# Interface mutations in a minibinder against Imm1

## The starting design

The starting design was a 73-residue minibinder that laid a strand and a helix against the immunity protein Imm1 from Saccharopolyspora. All structures and binding outcomes described here were computed, and none came from an assay.

Target sequence: MTLTHEEPGIYGREVLDLTLIDIDDAIDQIRMTDQRRRNPNAGIAWFVQFGAEASEGLVLGIRGEVGALQWFTPTELLKPANGRNQDDVDYFTGPTGDHCPMSSELPSAEVLGVLREFASTRSKPTGLEWVPEA

Starting design: PPPPLYIVPALPMPSADPNVEIVESVIDGEVYSTVIPRFDEDDAGDPDVRRRRMLALIRAVSIIIAEYERRRQ

Modelled complex:
């Protein structure tokens, strides 16, 4: 098995149960993992949800100074209305390549701000406008 | 108590079964895995195929978290 990002315990530590660490530590781990990514032209995606039976949640990708977001429900994927870059960019979830193409990118600080809002409110973030994935 | 927030990488992997992909994650040093349907790479540019695959990955993450929680009880 060949992984496209760091192997040694990083994913174990980056399954971030916030009963164990706070959101600031989680964001630091996301940024550290991004800095170590093997492909400079792609990002790393993370799946974010409350509990095991979540019906809604966030997919978040980071690649340097930009990132991407999707809000998921049982039947929909939504993306930011006002992001840049209409072409899909690869955000890897593992070793198999471009399985999470995402578009409508925002500055990475704004992407991480959306994560902070979700972590705090447990609700669909309101700091941006969402539209369906095409 | 309210459910915790999880932030989870998912690692799709090739499978000997051509109809599935294996999805793995490592939580607290232990490997968890499940399967999702394999989606045809020729259709990877189709927005509906991409959406369905992303929803399958999301479901796989939920299954992995559920197994993690079960083992901790």
């Amino acid at each position: 098995m060949t992984l496209t990002h760091e192997e040694p315990g990083i994913y174990g530590r980056e399954v971030l149960d916030l009963t164990l660490i706070d959101i600031d530590d989680a964001i630091d781990q996301i940024r550290m993992t991004d800095q170590r990514r093997r492909n400079p032209n792609a990002g790393i995606a993370w799946f974010v949800q409350f509990g095991a039976e979540a019906s809604e949640g966030l997919v978040l990708g980071i690649r340097g100074e930009v990132g991407a977001l999707q809000w998921f429900t049982p039947t929909e994927l939504l993306k930011p209305a006002n992001g840049r870059n209409q072409d899909d960019v690869d955000y890897f979830t593992g070793p198999t390549g471009d399985h999470c193409p995402m578009s409508s990118e925002l500055p990475s600080a704004e992407v991480l701000g959306v994560l902070r809002e979700f972590a705090s409110t447990r609700s669909k973030p309101t700091g941006l406008e969402w539209v369906p994935e095409a | 108590p309210p459910p915790p927030l999880y932030i989870v990488p998912a690692l799709p992997m090739p499978s000997a079964d051509p109809n599935v992909e294996i999805v793995e994650s490592v939580i607290d040093g232990e490997v968890y895995s499940t399967v999702i349907p394999r989606f045809d790479e020729d259709d990877a540019g189709d927005p509906d195929v991409r959406r369905r695959r992303m929803l399958a990955l999301i479901r796989a993450v939920s299954i992995i978290i559920a197994e993690y929680e079960r083992r901790r009880q």

The binder's first strand, L5 to P9, formed backbone hydrogen bonds with target L16 and L18 on one side and F47 and Q49 on the other. Binder residues L11 to P14 followed the target loop from T93 to T96. The binder's helix covered a largely hydrophobic surface around target F47, V59, F72 and L77, with a salt bridge between binder R50 and target D88. Each new design was made from the best design so far and compared with it.

## The first strand and its flanks

The mutation L5I altered a leucine that sat among target L18, V48, Q49, F50, F118 and A119. It was disfavored by the calculation. Isoleucine kept the backbone bond to target L18 and reached R122, but lost V48, Q49 and F118. A side chain branched close to the backbone probably fitted this pocket less well.

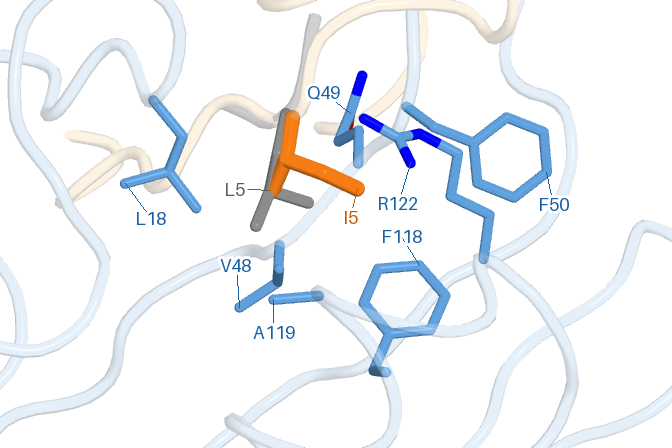
L5I, with the old side chain in gray, the new one in orange and target residues including L18, V48 and F118 in blue. Only one of the repeated predictions is pictured each time, with dashes for its possible hydrogen bonds; the description keeps to bonds found in a majority of the models.

In P4Y/A10N/R53Q/I58M, the original proline bonded through its backbone to target G51, the alanine touched F47, the arginine grazed H99 and the isoleucine lay against F47, V59 and F72. The predicted effect was negative. Binder Y4 added target T19, but N10 and M58 both left F47, the methionine lying against S55 and F72, and Q53 had no stable partner. Poorer coverage of target F47 may have contributed, although no mutation was isolated.

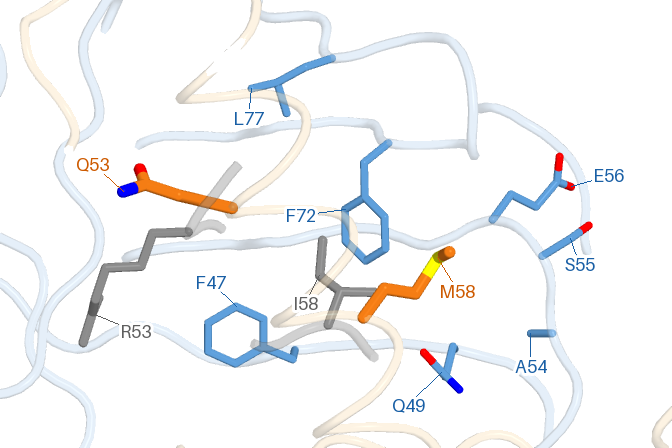
I58M and R53Q, with target residues including F47, S55 and F72.

P2W replaced a proline resting against target R122, and predicted binding was essentially unchanged. Tryptophan met the same arginine, suggesting that this peripheral site had little more to offer a large ring.

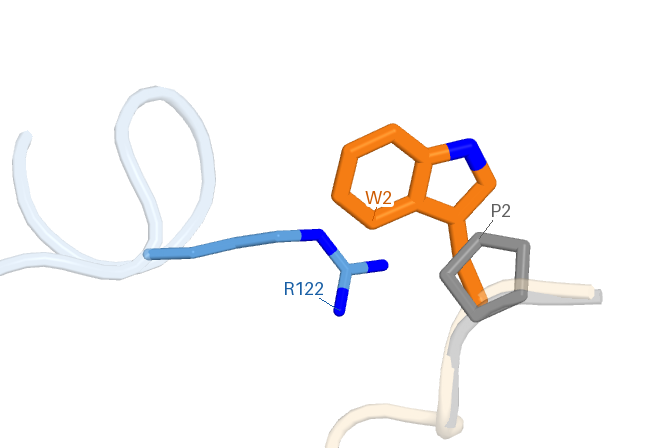
P2W beside target R122.

L5Y/P12L/V26A/E69Y changed the pocket leucine, a proline contacting target T93 and T96, a valine brushing V15 and a glutamate at the edge of G51 and A52. This design was predicted to bind much more weakly. Binder Y5 lost target V48 and Q49, while L12 reached target D98, A26 met R13 and bonded to V15, and Y69 settled on A52. Tyrosine may have been too bulky or polar for the pocket, but the other mutations could have shared the blame.

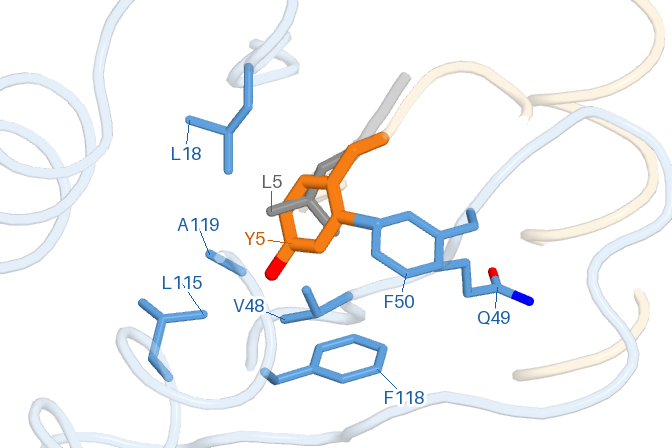
L5Y among target residues including L18, V48, F50 and F118.

L11Q/G29M involved a leucine that bonded to the backbone of target T93 and touched G94 and P95, and a glycine without a regular partner. The pair was computed to be unfavorable. The binder shifted, leaving Q11 only loosely against the target loop, while M29 met target P95. A looser hold on that loop was one possible cause.

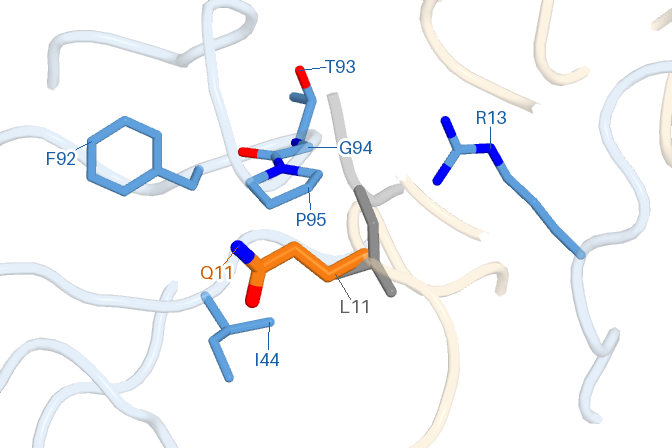
L11Q near target T93, G94 and P95, with the old binder laid onto the new pose.

A10K lengthened a small side chain that touched target F47, and the calculation disfavored it. Lysine retained that contact and added a backbone bond to target G94, but binder L55 and I58 lost target L77 and V59, respectively. The long, charged residue may have crowded the neighboring helix.

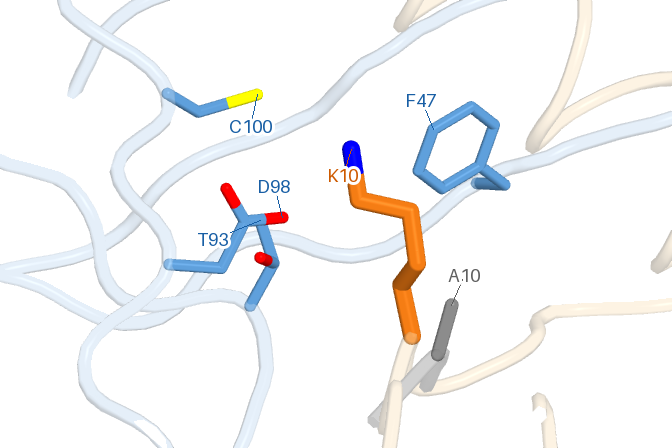
A10K with target F47, T93, D98 and C100.

## The helix face

M54F/E69K replaced a methionine lodged among target F47, V59, L77 and C100, along with the glutamate near G51 and A52. Weaker binding was predicted. Of those partners, phenylalanine retained only L77 and C100, and lysine made no lasting contact. A rigid ring perhaps followed this surface less well than flexible methionine, though the charge reversal could also have mattered.

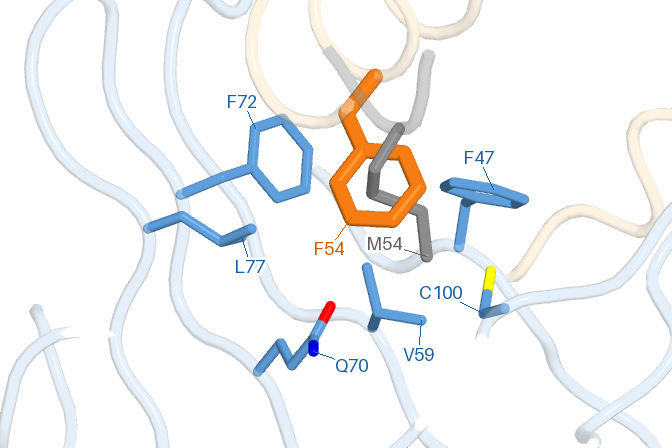
M54F among target residues including F47, V59, L77 and C100.

L57I exchanged a leucine on target F47 for its isomer. The mutation was favored by the calculation and carried forward. Isoleucine still touched F47, while binder R51 gained a hydrogen bond to the backbone of target T75 and binder L11 lost its bond to T93. The helix may have settled differently, but the contacts did not clearly explain the gain.

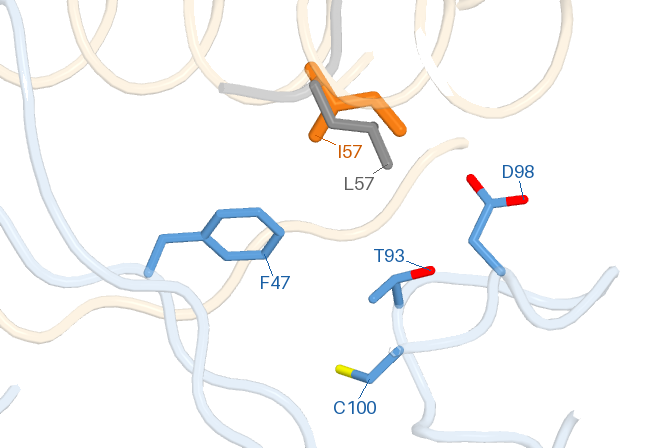
L57I with target F47, T93, D98 and C100.

L55F/S62R changed a leucine lying against target T75 and L77 and a serine hydrogen-bonded to Q49. The design was predicted to bind more tightly and became the best design so far. Phenylalanine extended the contact to target E76, and arginine bonded to the backbone of target A52 instead of to Q49. Either the broader ring or the longer hydrogen-bond donor could have helped.

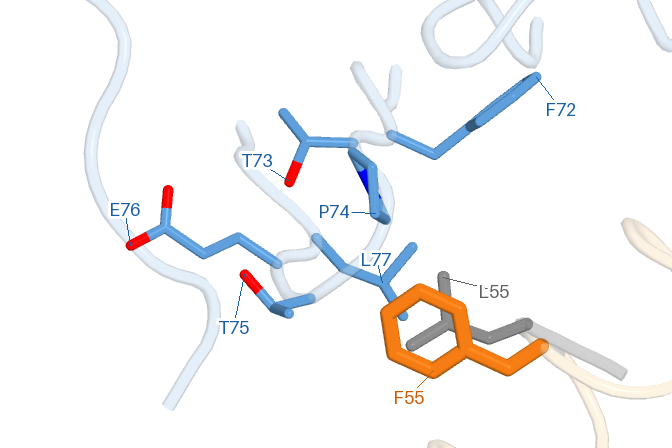
L55F beside the target segment from F72 to L77.

In M13F/I27L/R51D/E69P, the outgoing methionine skimmed target P95, the isoleucine touched T19, the arginine bonded to T75 and the glutamate lay near G51 and A52. The predicted effect was strongly negative. No reliable arrangement of the complex emerged, so new contacts could not be assigned. Aspartate cannot replace arginine as a hydrogen-bond donor, and proline tends to break helices, but these explanations remained conjecture.

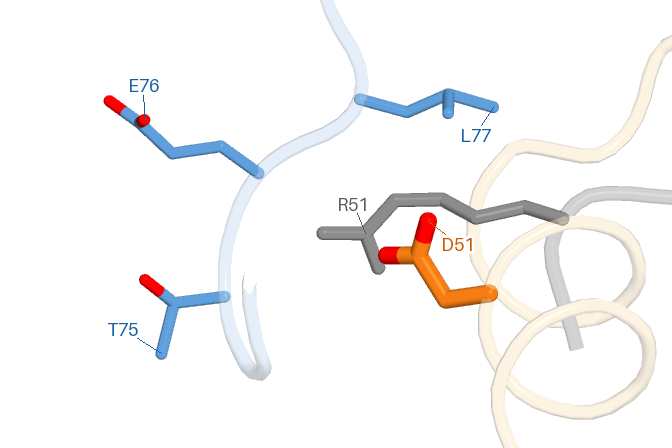
R51D with target T75, E76 and L77.

V8L/F55L altered a valine paired with the backbone of target F47 and removed the ring covering T75, E76 and L77. The calculation strongly disfavored the combination. Binder L8 kept the backbone bond, but L55 lost target E76, and binder V26, D28 and G29 parted from target D17. Both the smaller surface at position 55 and leucine's lower strand preference at position 8 were plausible costs.

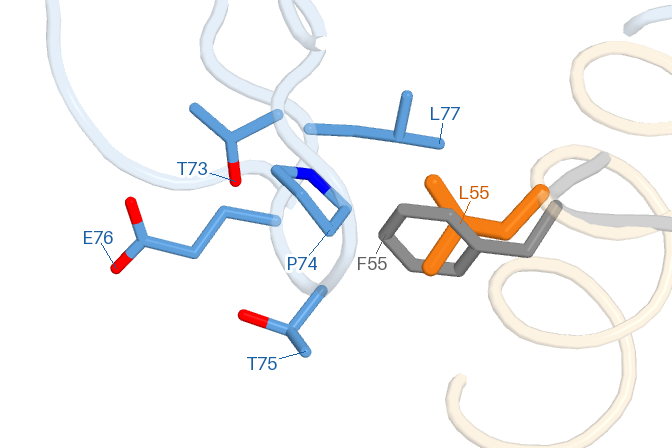
F55L beside the target segment from T73 to L77.

## The strands and adjoining loops

P12V replaced a proline that now rested on target T93 and G94. Its predicted effect was about neutral, and it was not retained at this point. Valine, which has the amide hydrogen that proline lacks, formed a backbone bond with target T93. Binder residues 27 to 29 lost their contacts with target T19 and D17, possibly offsetting that gain.

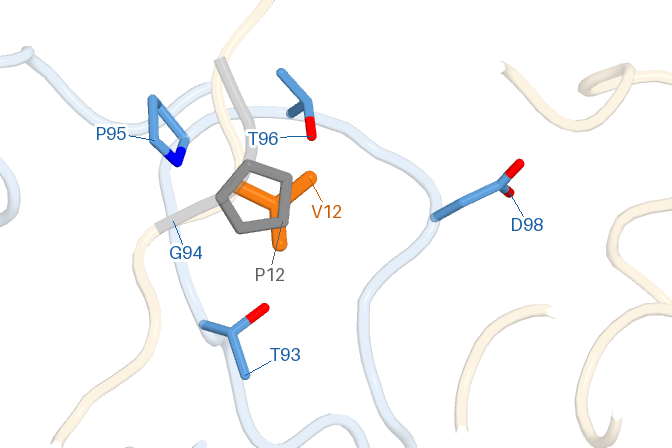
P12V beside target residues including T93, G94 and T96.

Y6F/A10E changed the alanine on target F47 and a tyrosine that touched T19, L20 and G51 while pairing with the backbone of Q49. This was computed to be highly unfavorable. The binder moved, with F6 trading target T19 and L20 for V15 and D17, and E10 only skimming F47, T93 and G94. A carboxylate beside a hydrophobic surface would be costly, consistent with the other replacements of binder A10, although Y6F was not assessed alone.

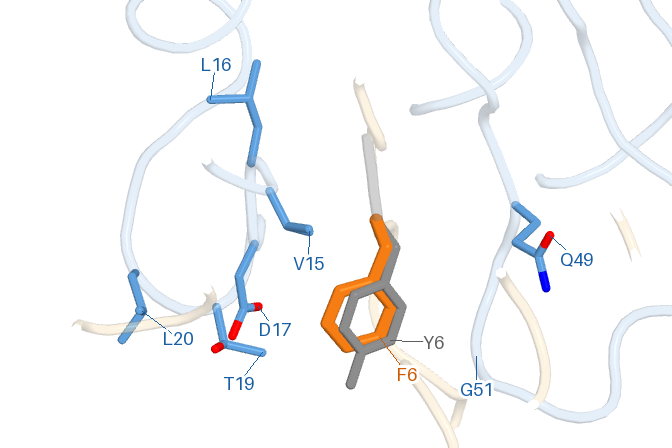
Y6F with target residues including V15, D17, T19 and G51.

V26I/E69H modified a valine against target D17 and the glutamate bordering G51 and A52. The design was predicted to bind more weakly. Isoleucine met target V15 and histidine met A52, but binder residues 27 to 29 lost T19 and D17. The same losses had accompanied the neutral P12V, so the contacts offered no clear explanation.

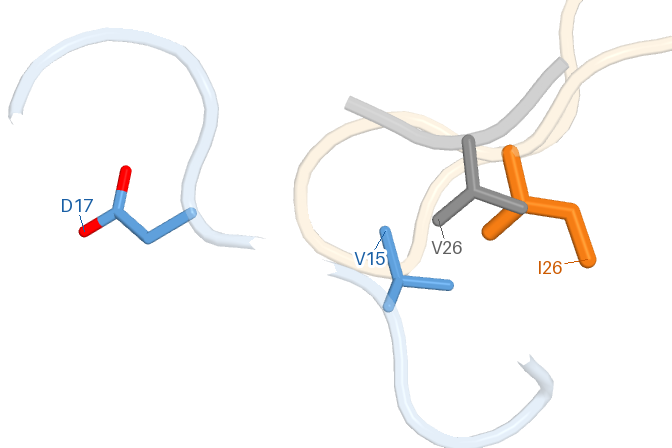
V26I with target V15 and D17.

P4L/I65M replaced a proline that touched target L20 and bonded to G51, and an isoleucine lying on Q49 and A52. Predicted binding fell sharply. Methionine kept the same partners, but the binder shifted and L4 entered the target pocket that L5 had occupied at the start. Binder P2 and P3 lost target R122. This suggested a slipped strand register, perhaps because adjacent leucines competed for one pocket.

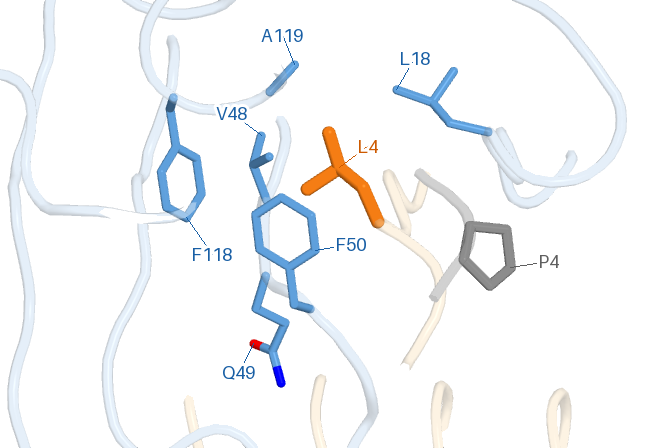
P4L among target residues including L18, F50 and F118, with the old binder laid onto the new pose.

L11D/P12V/V31I/I57L changed a leucine by then only grazing target L16 and T93, the proline on T93 and G94, a valine without stable target contact and the isoleucine on F47. The predicted effect was positive, and all four mutations were carried forward. In a shifted pose, binder D11 lay along target G94 to T96 and hydrogen-bonded to both the backbone and side chain of T96. Binder V12 touched that loop lightly, I31 had no partner, L57 stayed on target F47 and L5 regained target L18. Aspartate is well suited to accepting hydrogen bonds from such a loop, but its contribution was not isolated.

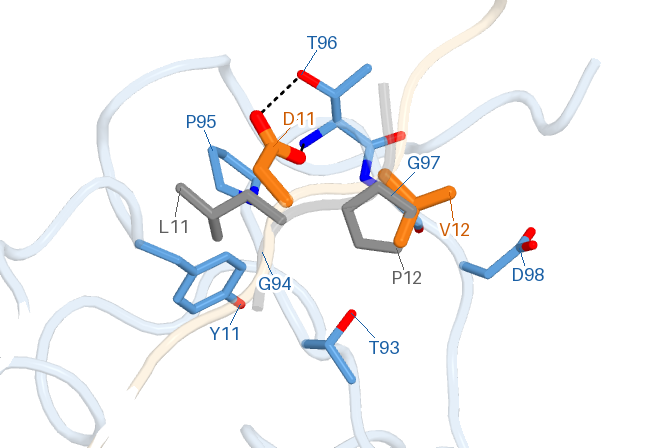
L11D and P12V beside the target loop from T93 to D98.

Y6L/V26Y replaced a tyrosine now touching target V15, D17 and G51, and a valine that touched E14 and paired with the backbone of V15. The calculation disfavored it. Binder Y26 added a backbone bond to target R13, but L6 lost target G51, and hydrogen bonds from binder A10 to target T93 and from D11 to the T96 side chain disappeared. These losses may have outweighed the new contacts.

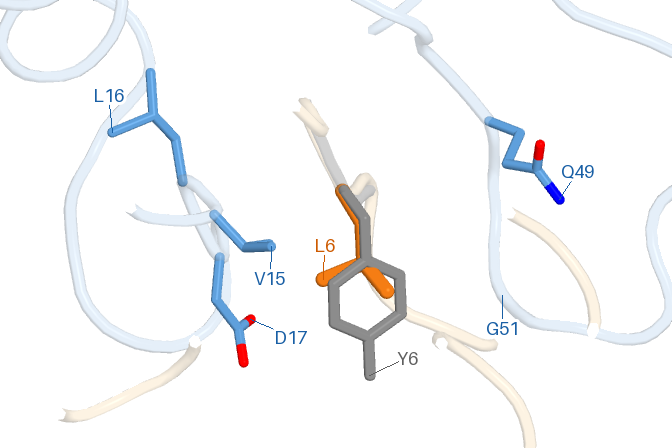
Y6L with target V15, L16, D17, Q49 and G51.

## The interface as a whole

The best design overall carried L11D/P12V/V31I/L55F/S62R, with position 57 restored to leucine. It was predicted to bind much more tightly than the starting design, and its interface was modelled with confidence.

Final design: PPPPLYIVPADVMPSADPNVEIVESVIDGEIYSTVIPRFDEDDAGDPDVRRRRMFALIRAVRIIIAEYERRRQ

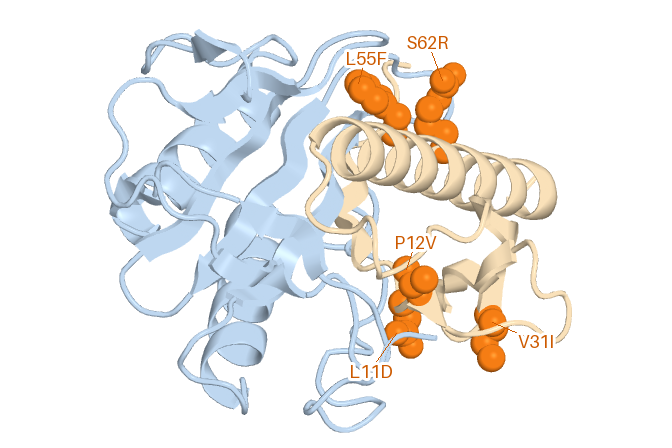
The final complex, with the target in pale blue, the binder in pale orange and side chains that differ from the start as orange spheres.

The predictions favored a binder strand paired with target L16, L18, F47 and Q49, with binder L5 and I7 supplying hydrophobic anchors and P4, Y6 and V8 preserved. On the helix, aliphatic residues at binder positions 54, 57, 58 and 61 covered target F47, with a small alanine at position 10 alongside and R50 paired with target D88. An aromatic residue at binder position 55, arginine at 62 and aspartate at 11 suited the surrounding target loops, although each was favored only in combination.

The calculations argued against isoleucine at binder position 5 and lysine at 10. Less directly, combined mutations cautioned against other polar residues at 10, aromatic rings at 5 or 54, and a leucine at 4 that could displace the strand. Extra contacts at the margins generally did not improve predicted binding when the strand pocket or the surface around target F47 was less well filled.